# Mutants of a minibinder against a Kineococcus XRE family regulator

The target is an XRE family transcriptional regulator from Kineococcus.

Target sequence: MDDTGNEGFAARLARELRAARLQAHLSTAALAAATGVSRGAVLKVESGTTQPSAALLGRLCGPLGLTLSSLFARVEGPERQDERVVRAAQAPVWTDPATGYRRRSLSPAGEDLELTEIELPAGSAVTYPAAAYARIHQQVWVLEGVLALTEGATEHLLGAGDCLALGPAADCTFRGHGDGPARYLVVTAPA

Starting binder sequence: MSRRLRRLAADLLQIPLWAERVERELREGPRDEDGNPSDPAIARIVLRDLRRMERRYRAAIARQ

In silico complex, binder last:
Amino acid sequence: MDDTGNEGFAARLARELRAARLQAHLSTAALAAATGVSRGAVLKVESGTTQPSAALLGRLCGPLGLTLSSLFARVEGPERQDERVVRAAQAPVWTDPATGYRRRSLSPAGEDLELTEIELPAGSAVTYPAAAYARIHQQVWVLEGVLALTEGATEHLLGAGDCLALGPAADCTFRGHGDGPARYLVVTAPA
Amino acid sequence: MSRRLRRLAADLLQIPLWAERVERELREGPRDEDGNPSDPAIARIVLRDLRRMERRYRAAIARQ
């Protein structure tokens, strides 16, 4: 054994995920149900013997009250360097080539408060299940265009300058309304 | 070697390999555990954090 006595990165990640689950008072079965992943996948990641996919981590974080960056900050501990400025050119951007949906991650790594800028083409829609909102607070601030946001049974029509603070976790659909894209800021914080 | 440095060294056995896998996922179209396409922005965040950790840990070990 080349490294006796040291706990590996995957094991520490598993421990932080398990701690967050227990603090949320969730069984592995309840976490699996809340995220749509199999209970086997939850058990496997918590075993600390494998490196989970990025997608799996993304699905687990919401119900656990974590962001990806806050999870990694917890695992990294005191070695983390705090970068407080994120330059626009270095912000991660993803564009769905099929729809033109565009997401830019604005916040520095490791922050609990998370800002995301989204551009949603007119007529396009994206839906998030209620589980994505468990143990977080989210606000949506429209910068340009018109956003139709269905929150459970309630529809909100938001124009430039409008801000909505989401209520209790519910299925949400964001739809670009009007003649051009809706551009908006999503602000997420742990509950 | 201190407990801290042993931890950093152990992490450097895993973090670069995980980062390379995430890079491959981004090139090939990332997928979730069920095989469905997943949001590449999630993988980009994970990759960014892993590469930053790798750089910090290598620098910390090199200073010793």
């Amino acid at each position: 054994m080349d490294d006796t006595g040291n706990e590996g990165f995957a094991a520490r990640l598993a421990r932080e995920l398990r701690a967050a689950r227990l603090q949320a008072h969730l069984s592995t079965a309840a976490l699996a149900a809340a995220t749509g992943v199999s209970r086997g996948a939850v058990l496997k990641v918590e075993s600390g013997t494998t490196q989970p996919s990025a997608a799996l981590l993304g699905r687990l974080c919401g119900p656990l009250g974590l962001t990806l960056s806050s999870l990694f900050a917890r695992v990294e501990g005191p070695e983390r360097q705090d970068e407080r400025v994120v330059r626009a050119a270095q912000a991660p951007v993803w564009t769905d080539p099929a729809t033109g949906y565009r997401r830019r991650s604005l916040s520095p790594a490791g922050e609990d408060l998370e800002l995301t800028e989204i551009e949603l083409p007119a007529g396009s829609a994206v839906t998030y299940p209620a589980a994505a909102y468990a143990r977080i607070h989210q606000q949506v601030w429209v910068l340009e265009g018109v956003l139709a946001l269905t929150e459970g049974a309630t529809e909100h029509l938001l124009g430039a300058g409008d801000c909505l603070a989401l209520g209790p976790a519910a299925d949400c659909t964001f739809r670009g309304h009007g003649d051009g894209p809706a551009r908006y800021l999503v602000v997420t914080a742990p509950a | 070697m201190s407990r801290r440095l042993r931890r950093l060294a152990a992490d450097l056995l895993q973090i670069p390999l995980w980062a390379e896998r995430v890079e491959r996922e981004l090139r090939e179209g990332p997928r979730d555990e069920d095989g469905n396409p997943s949001d590449p922005a999630i993988a980009r965040i994970v990759l960014r954090d892993l590469r930053r950790m790798e750089r910090r840990y290598r620098a910390a070990i090199a200073r010793q």

All structures and binding effects described here, however plausible, are computed predictions and have not been measured.

## 1. L50Q

With L50Q, predicted binding weakens sharply. L50, in the binder's second helix, rests against target F9, whereas the mutant yields no reliable model of the complex. A polar amide is probably a poor substitute for leucine beside an aromatic ring. The starting sequence remains the working design.

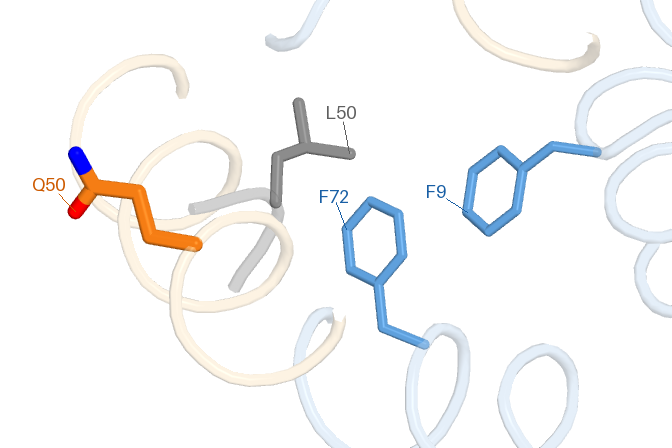
L50Q overlaid on the earlier pose near target F9 and F72, with the old side chain gray, the new one orange and target residues blue. Dashes in these pictures mark polar contacts in a single prediction; the description keeps to bonds found in a majority of the models.

## 2. I42D

The I42D mutant is predicted to bind more strongly than the working design. In the second helix, I42 contacts target A54; D42 keeps that contact and adds target L68. These nonpolar neighbors do not readily explain a preference for aspartate. I42D is carried forward.

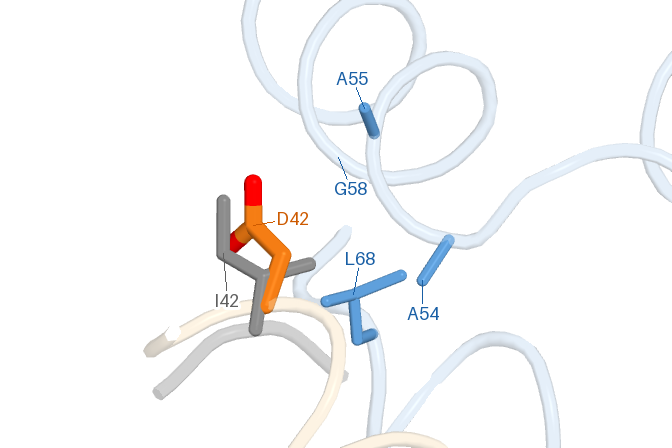
I42D with target A54, A55, G58 and L68.

## 3. R4K, M53Y and R56E

For predicted binding, the combination of R4K, M53Y and R56E is highly detrimental. Binder R4 and R56 form salt bridges with target E79 and E76, respectively, and M53 nestles among target F9, F72 and E76. The mutant cannot be placed with confidence. Glutamate at position 56 could repel E76, and tyrosine could crowd the phenylalanines, but their effects cannot be separated. The set is discarded.

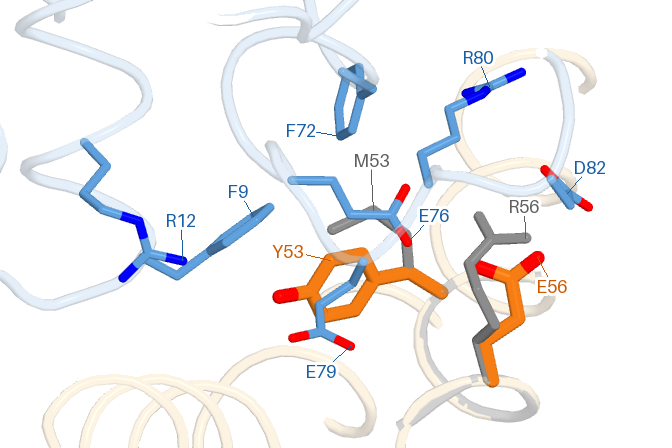
M53Y and R56E overlaid on the earlier pose, with target F9, R12, F72, E76, E79 and R80.

## 4. R7Q, E33K and L50R

One would expect the R7Q, E33K and L50R mutant to bind far more weakly than the working design. Binder R7 pairs with target E79 while lying near the like-charged R12, loop residue E33 grazes target V37, A41 and L56, and L50 meets target F9. No dependable complex emerges. A polar residue at position 50 is again suspect, though not isolated here. None of the three is kept.

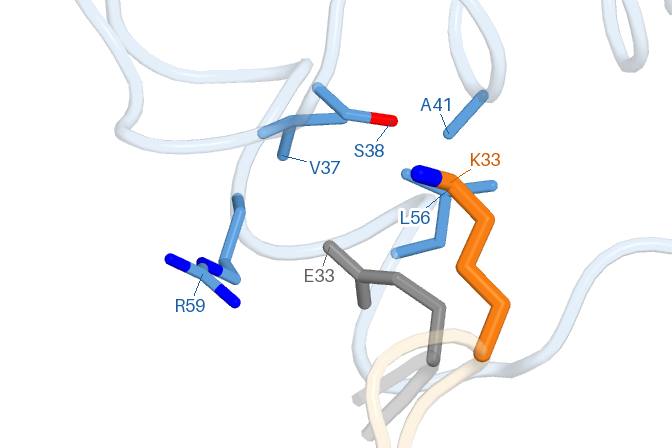
E33K overlaid on the earlier pose, with target V37, S38, A41, L56 and R59.

## 5. S38V

S38V in the binder is likely on par with the working design in predicted binding. Serine and valine at this loop position both just brush target A55, so the added hydrophobic surface apparently finds little use. Binder D42 loses contact with target A54. S38 is retained.

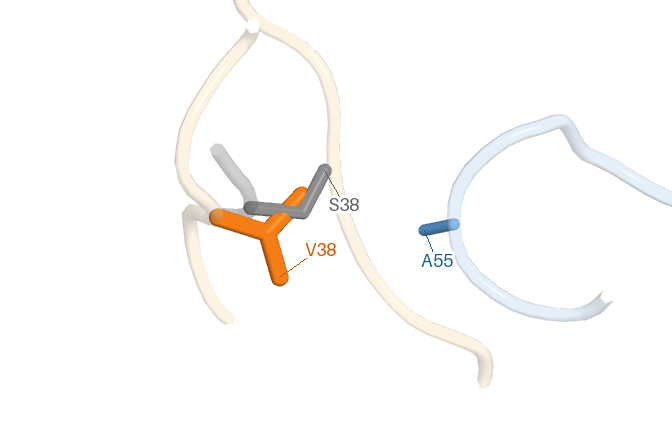
S38V beside target A55.

## 6. R21N

R21N is predicted to enhance affinity relative to the working design. In the first helix, R21 lies against target Q51. N21 keeps this contact and hydrogen-bonds to Q51, and the backbone of binder W18 also gains a hydrogen bond to that glutamine. The short amide seems well matched to its neutral, polar partner. R21N joins the working design.

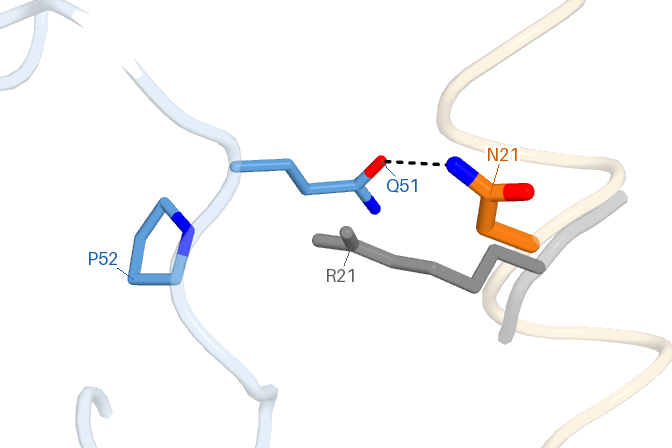
R21N with target Q51 and P52.

## 7. W18Y

With W18Y, modelled binding weakens. Binder W18, in the first helix, spans target F9, A10, L13, Q51 and P52. Tyrosine gains a hydrogen bond to the P52 backbone but loses A10 and the backbone hydrogen bond to Q51, and binder N21 no longer rests against Q51. Despite new contacts from binder Q14 and E25, the larger indole appears to fill this site better. W18 stays.

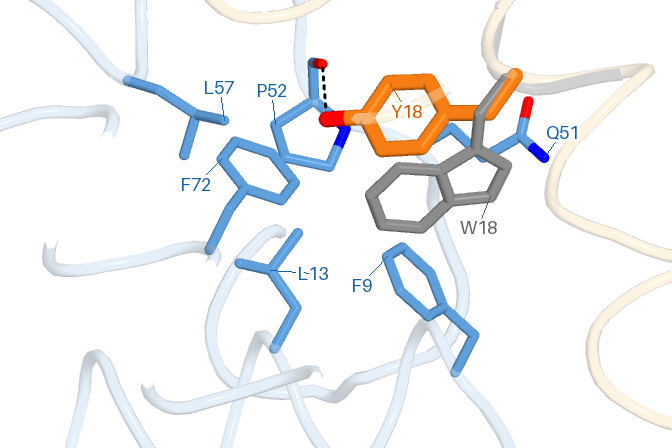
W18Y, with the old binder overlaid on the new pose, among target F9, L13, Q51, P52, L57 and F72.

## 8. R7E, Q14L and M53L

The R7E, Q14L and M53L mutant is computed to bind much more weakly than the working design. Binder R7 lies against target R12, Q14 only skims target F9 and A10, and M53 contacts target F9, F72 and E76. Although glutamate could in principle pair with R12, no trustworthy pose results. Branched leucine may fit less well than flexible methionine, but no single cause is established. The mutations are dropped.

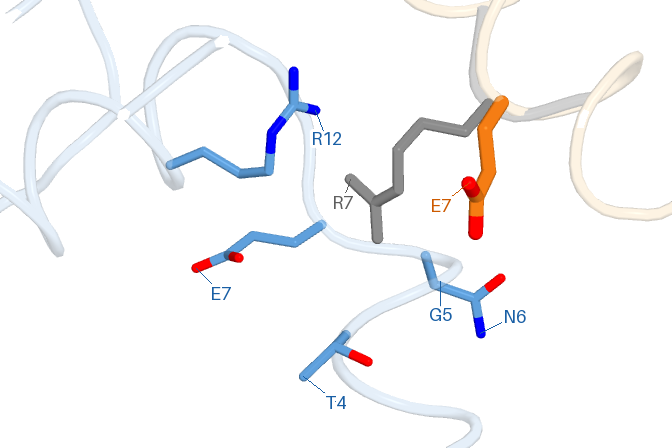
R7E overlaid on the earlier pose, with target T4, G5, N6, E7 and R12.

## 9. D11I, W18Q and D42S

D11I, W18Q and D42S together are strongly detrimental to predicted binding. Binder D11 touches target F9 and forms a salt bridge with R12, W18 covers the patch from F9 to P52, and D42 meets target A54 and L68. The mutant's placement is uncertain. Losing both a charge pair and a large aromatic surface could account for this, in unknown proportions. The working design is unchanged.

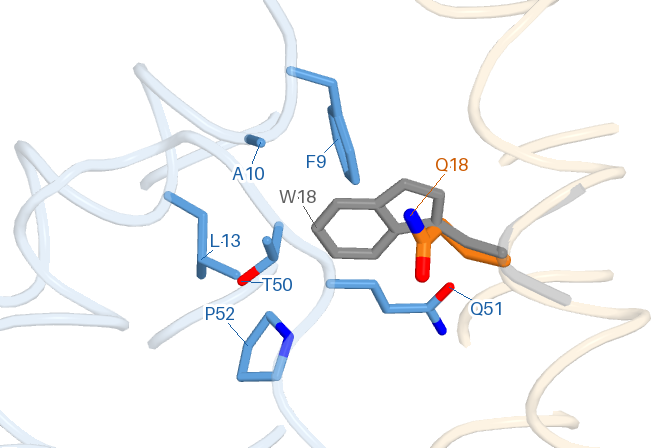
W18Q overlaid on the earlier pose, with target F9, A10, L13, T50, Q51 and P52.

## 10. N36L, R48F and D49Q

The N36L, R48F and D49Q mutant is expected to bind more tightly than the working design. In the binder loop, N36 has no stable partner, whereas L36 hydrogen-bonds through its backbone to target R59. In the second helix, R48 and D49 both give up hydrogen bonds to target S69. F48 instead lies against target P92, a favorable type of ring pairing, while Q49 keeps the contact with target F72 and hydrogen-bonds to R80.

Binder E25 also engages target S53 and A54, while D42 loses A54. The benefit cannot be assigned to any one mutation, and all three are carried forward.

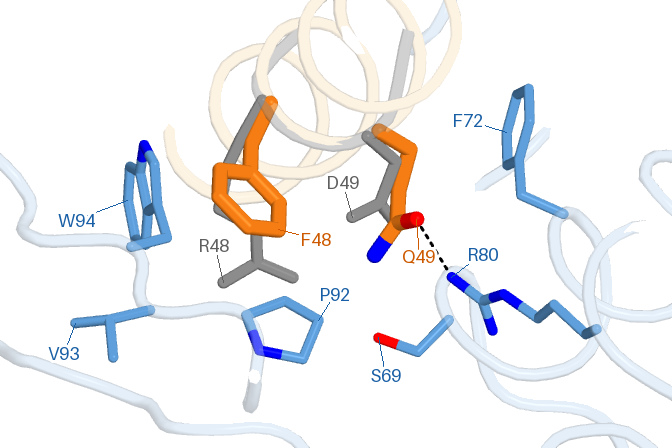
D49Q and R48F, with the old binder overlaid on the new pose, near target S69, F72, R80, P92, V93 and W94.

## 11. E33L

E33L is likely to match the working design in predicted affinity. Binder E33 hydrogen-bonds to target S53 and touches L56; leucine instead contacts target A55, L56 and R59. Binder D32 takes over the hydrogen bonds to S53 but loses its salt bridge with R59. Gains and losses in the loop seem to cancel, and E33 is kept.

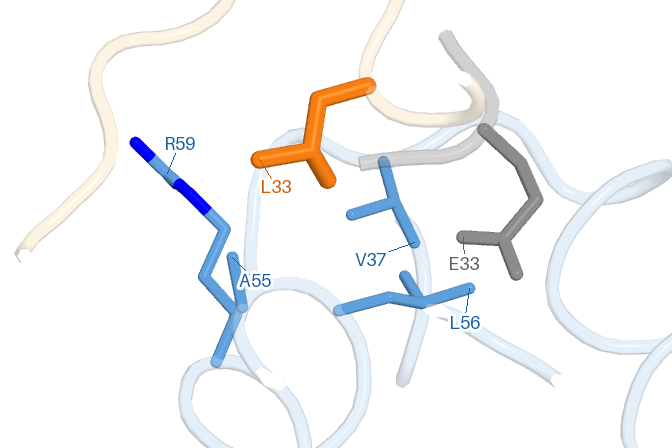
E33L, with the old binder overlaid on the new pose, near target V37, A55, L56 and R59.

## 12. R3L, L36K and R52K

R3L, L36K and R52K together are predicted to reduce affinity. Binder position 3 has no lasting target contact with either residue. K36 lacks the backbone hydrogen bond from L36 to target R59, and K52 lacks the salt bridge from R52 to target E76. Binder E25 also withdraws from target S53 and A54. Any of these losses may contribute, and the set is not adopted.

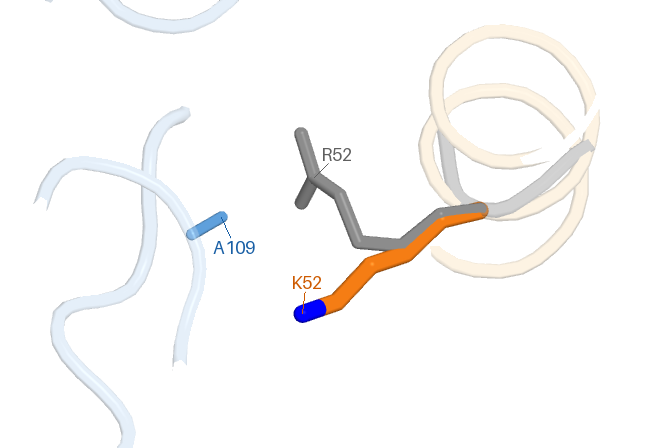
R52K, with the old binder overlaid on the new pose, near target A109.

## 13. R56K

With R56K, predicted binding holds steady. Like arginine, lysine at this second-helix position forms a salt bridge with target E76 and a hydrogen bond to the E79 backbone. An additional salt bridge with target E83 brings no evident benefit. Either positive side chain appears adequate, and R56 remains.

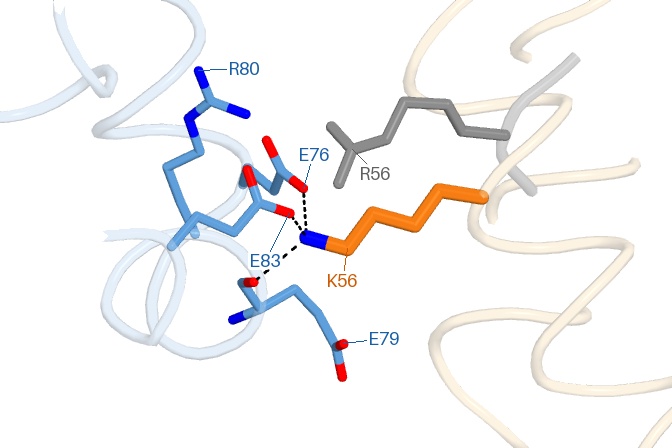
R56K with target E76, E79, R80 and E83.

## 14. N21G

The N21G mutant is predicted to bind more weakly than the working design. Glycine abandons both the packing and the hydrogen bond between binder N21 and target Q51, and the W18 backbone loses its bond to Q51 as well. This supports a role for the amide, although glycine may also destabilize the helix. N21 is retained.

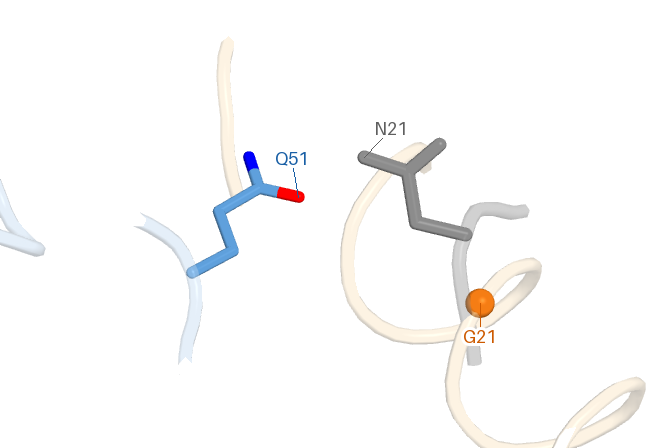
N21G beside target Q51.

## 15. L17M

For predicted binding, L17M is neutral. Leucine and methionine at this first-helix position both make only glancing contact with target Q51, so the exchange probably alters little at the interface. The working design keeps L17.

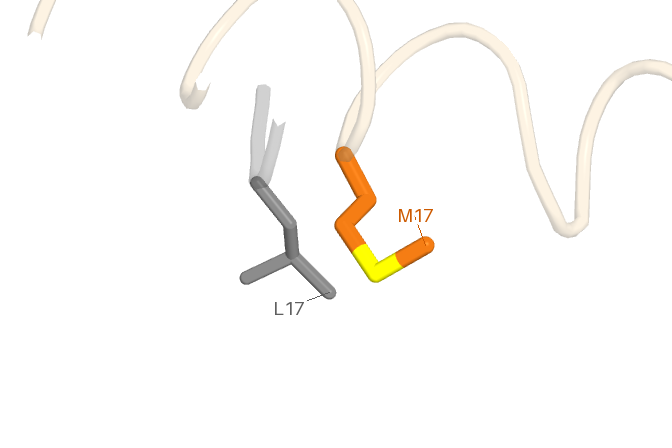
L17M, with no target residue near enough to be drawn.

## 16. L12Y, W18Y and S38V

One would expect the L12Y, W18Y and S38V mutant to bind far more weakly than the working design. Binder position 12 makes no persistent target contact before or after. Y18 hydrogen-bonds to the target P52 backbone but loses A10, L13 and the bond to Q51, while V38 touches target A55 more lightly than serine does. W18Y, unfavorable alone in an earlier design, probably contributes, but the contacts do not fully explain the larger drop. The set is rejected.

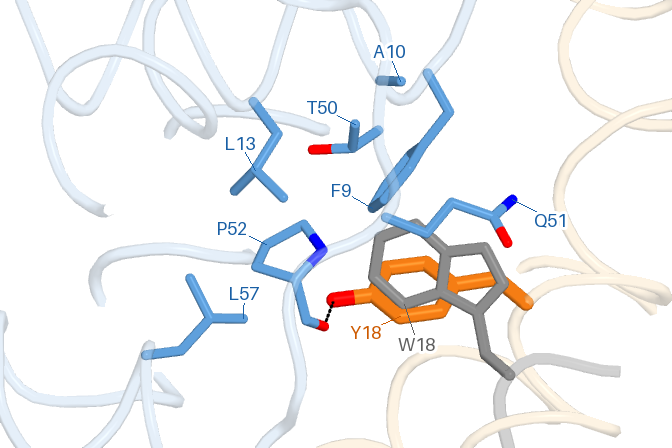
W18Y with target F9, A10, L13, T50, Q51, P52 and L57.

## 17. R44I

R44I is likely to give a poorer binder than the working design, according to the prediction. In the second helix, R44 lies along target W94 and forms a salt bridge with D96. Isoleucine keeps only W94, and binder D32 loses its salt bridge with target R59. New contacts from binder L26, D42 and R52 apparently do not compensate. R44 is retained.

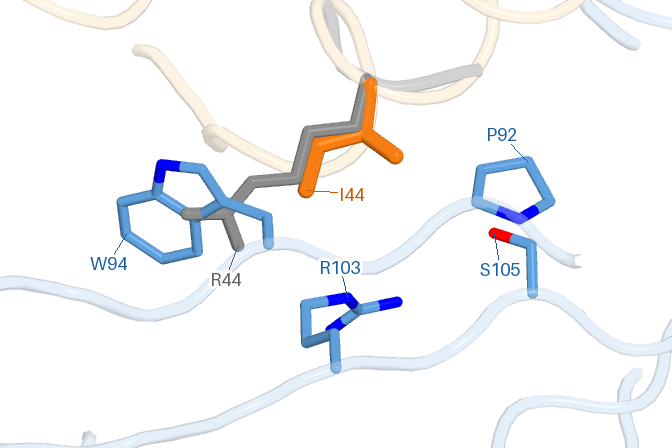
R44I, with the old binder overlaid on the new pose, near target P92, W94, R103 and S105.

## Final design and target preferences

The best design is mutant 10, which carries R21N, N36L, I42D, R48F and D49Q. It is predicted to bind far better than the starting sequence, with a confidently modelled interface.

Final binder sequence: MSRRLRRLAADLLQIPLWAENVERELREGPRDEDGLPSDPADARIVLFQLRRMERRYRAAIARQ

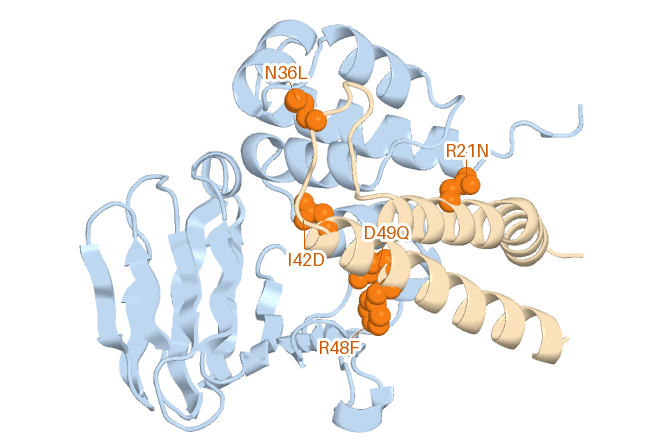
The final complex, with the target pale blue, the binder pale orange and side chains that differ from the start as orange spheres.

The predictions favor nonpolar coverage of target F9 and F72, supplied by binder I15, W18, V46, L50 and M53. Single mutations support tryptophan over tyrosine at position 18 and leucine over glutamine at 50. Methionine at 53 is replaced only in combinations, both strongly unfavorable.

Around this core, the models favor matched polar partners on the binder: asparagine at 21 for target Q51, arginine at 44 for W94 and D96, and arginine or lysine at 56 for E76. Binder R4, D11 and R52 add salt bridges with target E79, R12 and E76, respectively, though none is tested alone. Aspartate is preferred to isoleucine at 42 for unclear reasons, and L36, F48 and Q49 are supported as a group. Binder positions 17, 33 and 38 tolerate methionine, leucine and valine, respectively, without predicted gain.

The predictions argue against polar residues at binder position 50, a smaller side chain at 18, glycine at 21, and loss of the charge that pairs position 44 with target D96.